Swapping side chains on a nanobody against a CHRD domain-containing protein

The target is a CHRD domain-containing protein from Chitinophagaceae.

Target sequence: MFQRLTFTVLSVAALAAASCKKSQETVTYAGNNLPLTASQVVPVPASPSPATGNINASYDNTSRTLSYSVTWANTTDSVTSIRVYGPAEAGFQGALVQQFPFNTPAVGTPPRRKSGSFSQTLAVDNTVVKENELLAGLFYVQVFTKASTSVPELRGQILLQRSN

Starting nanobody, numbered sequentially along the chain: QVQLVESGGGLVQAGGSLRLSCAASGFIFSFNEMGWYRQAPGKEREFVAAILPGGGLTYYADSVKGRFTISRDNAKNTVYLQMNSLKPEDTAVYYCAVKISSSSTTADGKIYWGQGTQVTVSS

Backbone model:
């Protein structure tokens, strides 16, 4: 009767060790050259801006941080802020999540900020930004210019796909 | 830590060509605007060219338009400057640059610099 306890303890420890190795794999996601367009703005403008832009984004479930870039060209006036909104599907309005104004004059390269770029991070905390909603493409970027502080010129959904 | 390492500078005769390279690390290369600047002795550093992330949009100083071409290879984390029809006034130290937002409250970027590579154009 005194030999049964020793074998049971060893078996449980071996299974636990194998399970721990599987839980450390990082899943990565990316969105490449995602469109920023006037036609994605809600409501859709009657005379859409000819401006164009794109979003690049990456996310991983270990850092739980979205990194993204925004590029724009040929806006009607200087870009004054970049904002992130959600959750909402394309065609619907969501809540403000991030706002980044430009505080310096529109000088340097490229001049006048009618073309330019911006990059930032967004923490995925599962309260304000929920991972399942981010991975479902429910967060979006909007680009604002001097033409209006409340009406964006460009919008684009942050569409992510697993990259590993 | 942002690191930018230029190469490809040297001595060339007027009318000749050089290709500069800049190897980048310490940031997400494909997300950031890259550029080239230059500084001649006794002068302020001046803008030469910039390339935006994603779209292939490029900008040039008037003094180099039509002669210089900026490009990038995001797979290699490298930005290039092809310099053709070189003139003695192109003689300078050429600096690779990246513009990165470092503020949690504004969209304004900060420019980070490489150590530079010397380009000398003889007449």
């Amino acid at each position: 009767m005194f030999q049964r306890l020793t074998f049971t303890v060893l078996s449980v420890a071996a299974l636990a060790a194998a399970s721990c190795k599987k839980s450390q794999e990082t899943v990565t996601y990316a969105g490449n050259n995602l469109p920023l367009t006037a036609s994605q703005v809600v409501p859709v403008p009657a005379s859409p801006s000819p401006a164009t832009g794109n979003i690049n984004a990456s996310y991983d479930n270990t850092s739980r941080t979205l990194s993204y870039s925004v590029t724009w060209a040929n806006t009607t006036d200087s870009v004054t802020s970049i904002r992130v909104y959600g959750p909402a599907e394309a065609g619907f309005q969501g809540a403000l999540v991030q706002q980044f104004p430009f505080n310096t004059p529109a000088v340097g390269t490229p001049p006048r900020r009618k073309s330019g770029s911006f990059s930032q991070t967004l923490a995925v905390d599962n309260t304000v930004v929920k991972e399942n909603e981010l991975l479902a493409g429910l967060f979006y970027v909007q680009v604002f210019t001097k033409a209006s502080t409340s009406v964006p010129e460009l919008r684009g959904q942050i569409l992510l796909q697993r990259s590993n | 830590q942002v690191q930018l390492v230029e190469s490809g500078g040297g001595l060339v005769q007027a009318g000749g060509s050089l290709r500069l390279s800049c190897a980048a690390s310490g940031f997400i290369f494909s997300f950031n605007e890259m550029g080239w600047y230059r500084q001649a002795p006794g002068k302020e550093r001046e803008f030469v060219a910039a390339i935006l992330p994603g779209g292939g949009l490029t900008y040039y100083a008037d003094s180099v338009k039509g002669r210089f071409t900026i490009s990038r290879d995001n797979a290699k984390n490298t930005v290039y400057l092809q310099m053709n029809s070189l003139k003695p006034e192109d003689t300078a130290v050429y600096y690779c640059a990246v513009k990165i937002s470092s503020s949690s409250t504004t969209a304004d970027g900060k420019i980070y610099w490489g150590q530079g590579t010397q380009v000398t154009v003889s007449s």

All the structures and binding outcomes here come from computation, and none has been measured.

1. Predicted binding after A107I is far worse than that of the incumbent, the starting design. In the binder's CDR3, A107 nestles against target F100, F102 and F118 and forms a backbone-to-backbone hydrogen bond with P101. With isoleucine, the model finds no reliable pose. A branched side chain probably cannot fit among those rings while the backbones stay close enough to pair.

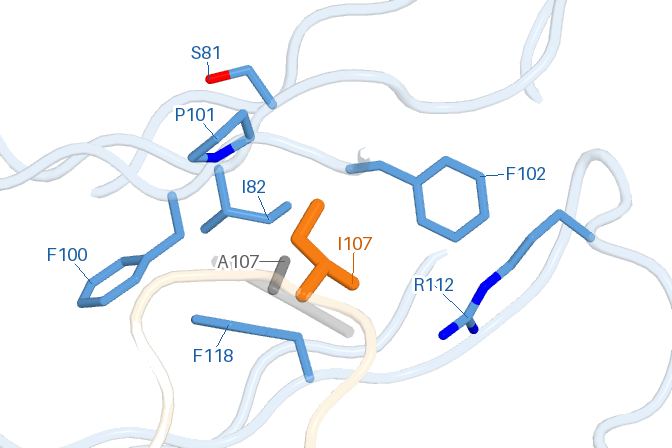
A107I near target F100, P101, F102 and F118, with the old side chain gray, the new one orange and target residues blue. The close-ups each come from a single predicted structure, whose polar contacts are dashed; the text follows the consensus of the predictions, so the two can differ.

2. Under T105I+D108Y, predicted affinity drops steeply. Binder T105 only grazes target Q99, F100 and P101, but its CDR3 neighbor D108 lies against the target's F102–T104 loop, hydrogen bonding to the N103 and T104 backbone and to the T104 side chain. The variant cannot be placed confidently. Losing the carboxylate is the likelier cause, though the swaps are not separated.

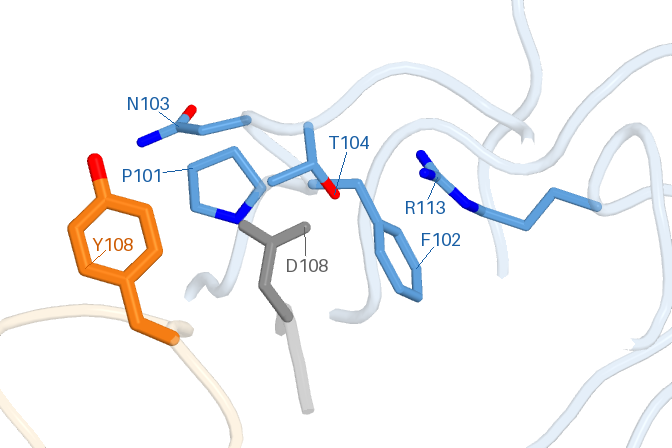
D108Y laid onto the incumbent's pose, near target F102, N103, T104 and R113.

3. By the model's reckoning, P53F+L57F makes a much weaker binder than the incumbent. Both positions are in CDR2, where P53 rests on target S117 and L57 brushes T71, W72 and A73. No dependable pose emerges. Two new rings may crowd these target strands, and removing proline may also loosen the binder's loop.

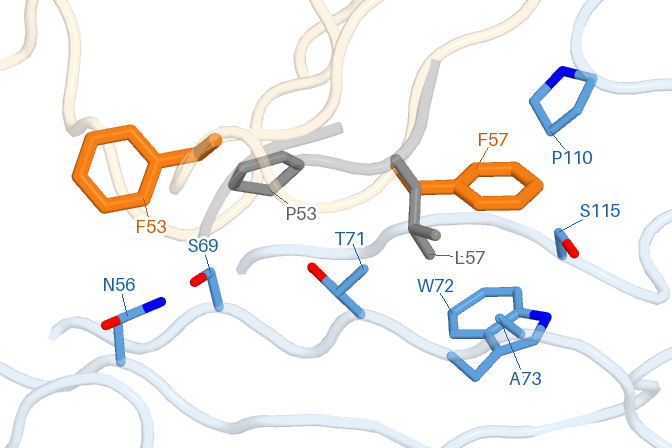
P53F and L57F laid onto the incumbent's pose, near target S69, T71, W72 and A73.

4. Against the incumbent, P53H+S104M loses heavily on predicted affinity. Binder P53 again gives up its seat on target S117, while S104 in CDR3 has only glancing contact with target F100 and Q120 to lose. The model cannot settle on a complex. Histidine may be too bulky at 53, but the methionine could also be responsible.

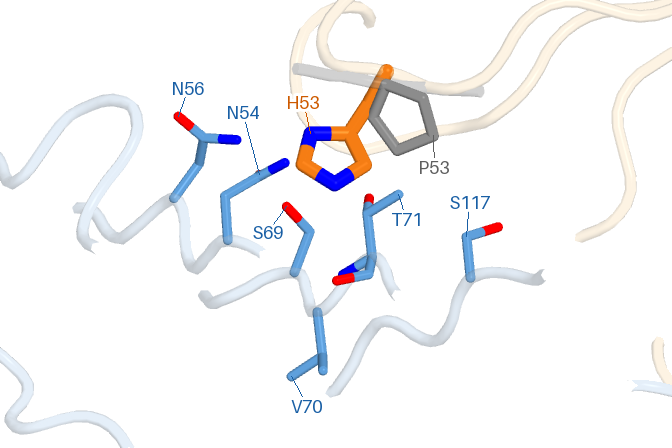
P53H laid onto the incumbent's pose, near target S69, T71 and S117.

5. Modelled binding after A107G is about on par with the incumbent's. Glycine keeps the backbone hydrogen bond to target P101 but loses alanine's packing against the three phenylalanines. Elsewhere, binder E33 gains a salt bridge to target R112, and binder Y59 shifts from P110 to R112. The methyl group looks dispensable when the backbone bond survives, although those gains may be compensating. A107 stays.

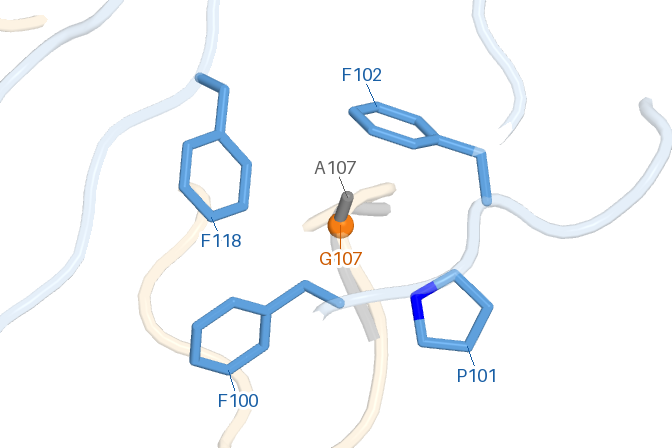
A107G beside target F100, P101, F102 and F118.

6. Under P53T+A107P, computed affinity falls sharply, and the variant has no trustworthy pose. The swaps alter the binder's contacts with target S117 and with the phenylalanine cluster. Proline has no backbone NH to donate and restricts the chain's shape, so it could disrupt the pairing of 107 with target P101. The threonine's share is unknown.

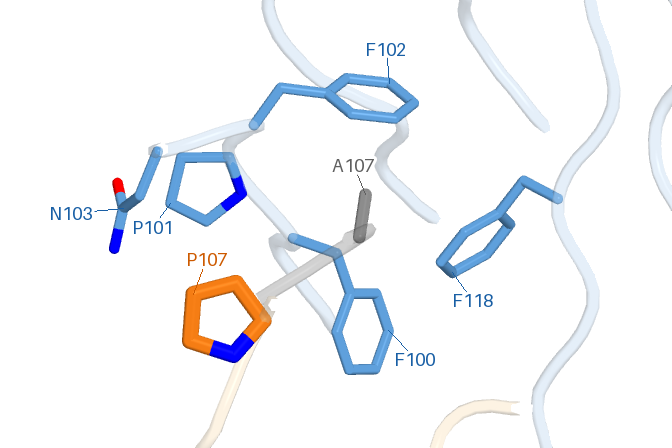
A107P laid onto the incumbent's pose, near target F100, P101, F102 and F118.

7. The model rates L52I+A107R a far weaker binder than the incumbent. Binder L52, in CDR2, lies on target T71 and G116, and isoleucine moves its branch point toward the backbone. Arginine brings length and charge into the aromatic site that holds A107. No convincing complex forms. I suspect the arginine, given design 1, but neither swap is tested alone.

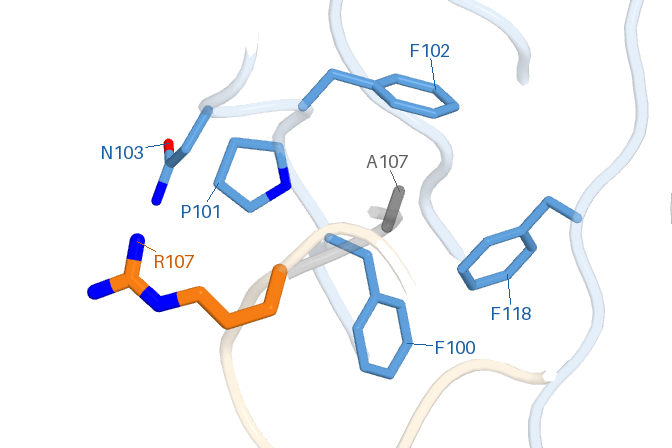
A107R laid onto the incumbent's pose, near target F100, P101, F102 and F118.

8. Against the incumbent, I28Y+A107M loses by a wide margin on predicted affinity. Binder I28, in CDR1, only skims target S67. Methionine is flexible and generally suits aromatic neighbors, yet the pose is again uncertain. That fits a size limit at 107, though the tyrosine may contribute.

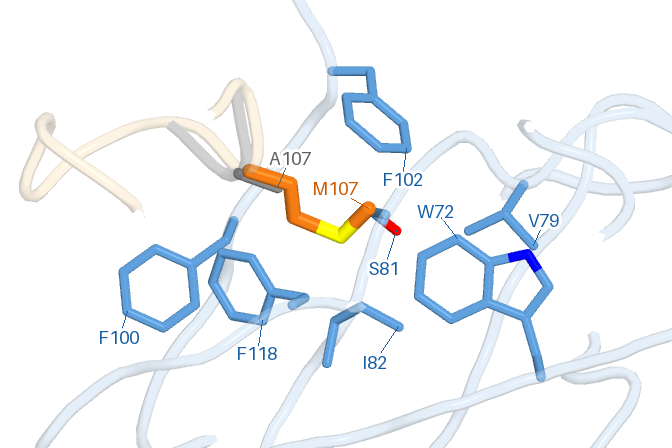
A107M near target W72, I82, F100, F102 and F118.

9. Predicted binding after I111Y is better than the incumbent's. This CDR3 position makes no lasting contact with the target as either isoleucine or tyrosine, so the contacts do not explain the gain. Tyrosine might help support the loop's shape. This design becomes the incumbent.

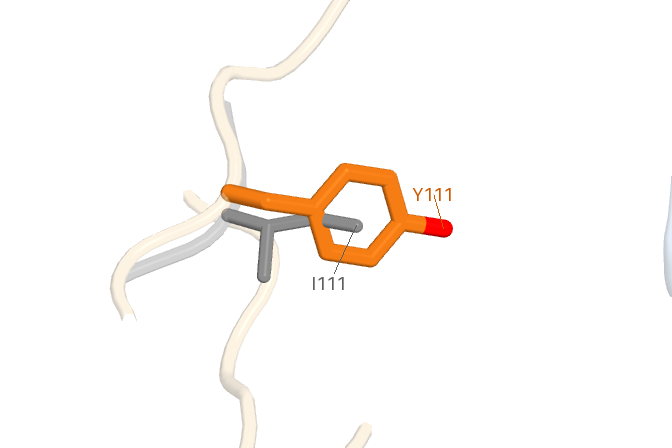
I111Y, with no target residue close enough to be drawn.

10. Under Y59F+T106S, predicted affinity moves upward. In the incumbent, CDR2's Y59 leans on target P110, whereas F59, lacking the hydroxyl, leans on S115. In CDR3, serine touches target F100, P101, N103 and F118 as lightly as threonine does. Binder S101 loses a hydrogen bond to target Q120. These contacts offer no clear reason for the improvement, and neither swap can take sole credit. Both carry forward.

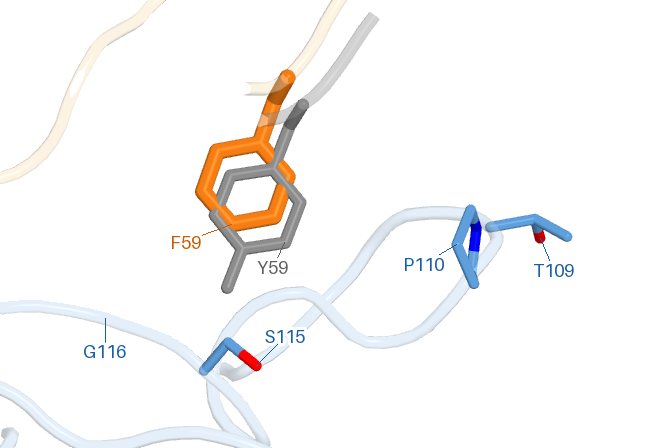
Y59F near target T109, P110, S115 and G116.

11. By the model's reckoning, D108H is a much weaker binder than the incumbent. Aspartate's hydrogen bonds to target N103 and T104 disappear, along with its packing on that loop, leaving histidine just grazing T104. Binder A107 also loses its backbone bond to target P101. This single swap suggests that the compact carboxylate anchors the neighboring stretch of CDR3, which would also account for design 2.

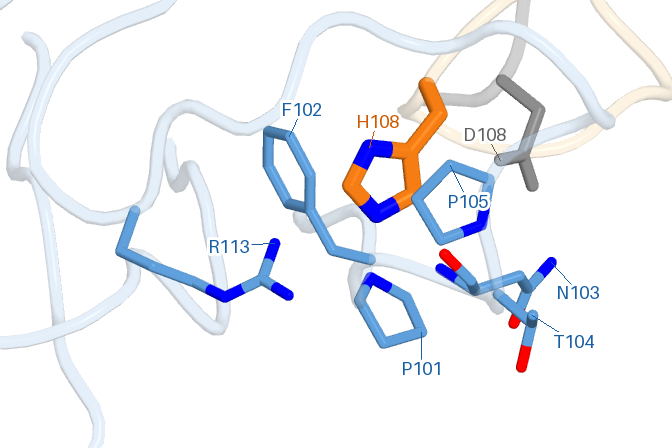
D108H near target P101, F102, N103, T104 and R113.

12. Against the incumbent, L57I+S102E wins on predicted affinity. Binder L57 brushes target W72 and A73, and isoleucine brushes only A73. Position 102 in CDR3 has no persistent target contact before or after. Meanwhile, binder L52 takes over from P53 in packing on target T71. CDR2 may be seated slightly better, but the gain cannot be assigned to either swap. Both join the incumbent.

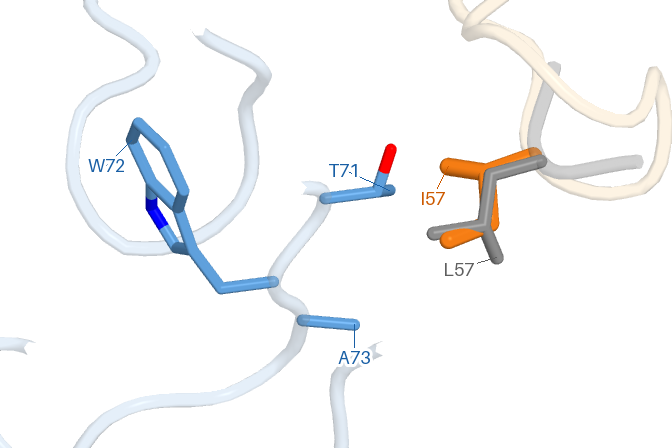
L57I beside target T71, W72 and A73.

13. Computed binding after L52M+S106L is far worse than the incumbent's. Methionine keeps leucine's contacts with target T71 and G116. At binder 106, leucine presses on target P101 and N103, which serine only brushes. The contacts show no obvious defect. Extra bulk could strain the adjacent A107 and D108 interactions, or the more flexible methionine could be costly to hold in place.

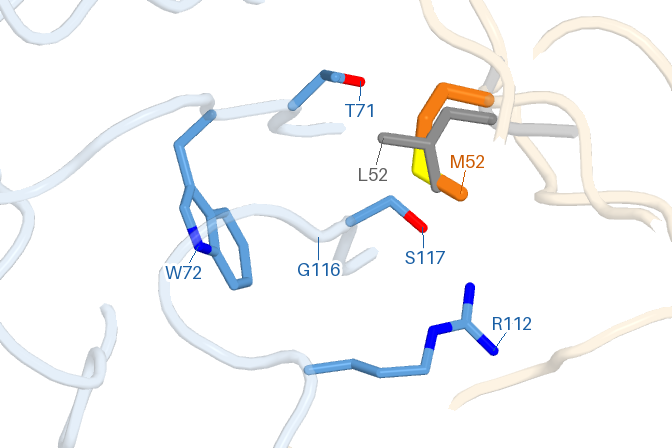
L52M near target T71, W72, G116 and S117.

14. Under L52R+S103L, modelled affinity plunges, and no credible pose remains. Arginine puts a charge where binder L52 covers target T71 and G116, near the like-charged R112. Binder S103, in CDR3, hydrogen bonds to target Q120 through backbone, which leucine could do in principle, but its bulk may interfere. Either swap could be at fault.

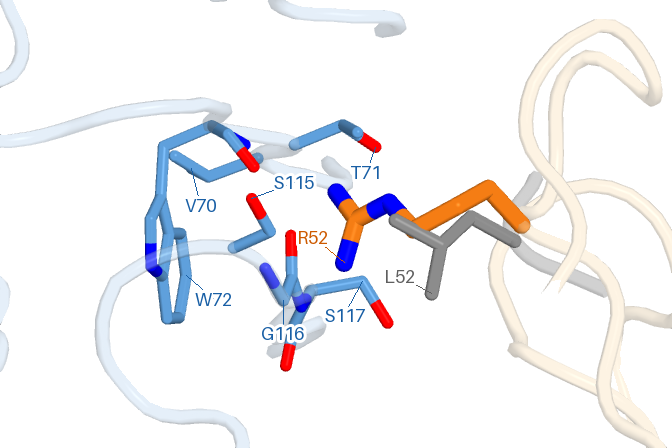
L52R laid onto the incumbent's pose, near target T71, S115, G116 and S117.

15. The model makes I57Y+S106Y a weaker binder than the incumbent. Binder Y57 trades a faint touch on target A73 for packing on T71 and A73 and a hydrogen bond to target T52. Binder Y106 packs on target P101 and N103. As in design 13, enlarging 106 adds contact yet accompanies a loss, which hints at crowding, though Y57 may share the blame.

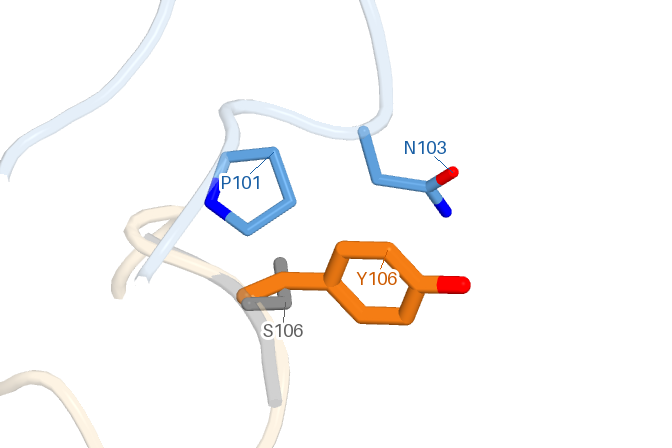
S106Y beside target P101 and N103.

The best design overall is design 12, which carries L57I+Y59F+S102E+T106S+I111Y. It has a confidently modelled interface and is predicted to bind far better than the starting nanobody.

Final sequence: QVQLVESGGGLVQAGGSLRLSCAASGFIFSFNEMGWYRQAPGKEREFVAAILPGGGITFYADSVKGRFTISRDNAKNTVYLQMNSLKPEDTAVYYCAVKISESSTSADGKYYWGQGTQVTVSS

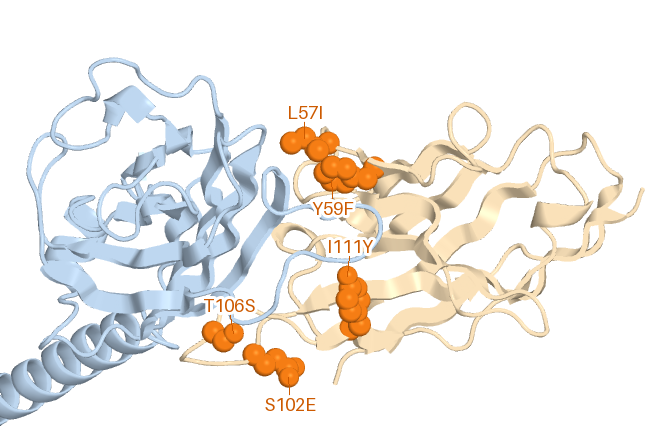
The final complex, with the target pale blue, the binder pale orange and the side chains that differ from the start as orange spheres.

For this target, the predictions favor a CDR3 that fits closely along the F100–T104 stretch. Binder 107 should be alanine or glycine, small enough to pair its backbone with target P101. Binder 108 should stay aspartate, which hydrogen bonds to target N103 and T104 and, in the final model, forms a salt bridge with R113. Nearby, binder S101 packs on target F118 and S103 makes a backbone hydrogen bond with Q120.

The other loops cover the target's strands. In CDR1, F31 spreads over target N56, A57 and S67–S69, N32 hydrogen bonds to S119, and E33 pairs with R112. In CDR2, L52 covers target T71 and G116, P53 sits on S117, and F59 lies against R112 and S115. The binder's framework F47 meets target T109 and P110. Of these, F31, N32, E33 and F47 are never swapped, so their importance is inferred from contacts alone.

The predictions argue against larger side chains at binder 107 and against replacing D108. They also lean toward leucine at 52, proline at 53 and a small residue at 106, although that evidence comes entirely from paired swaps. They favor modest changes at the edge of the interface or away from it, such as tyrosine at 111, over adding bulk to make more contacts.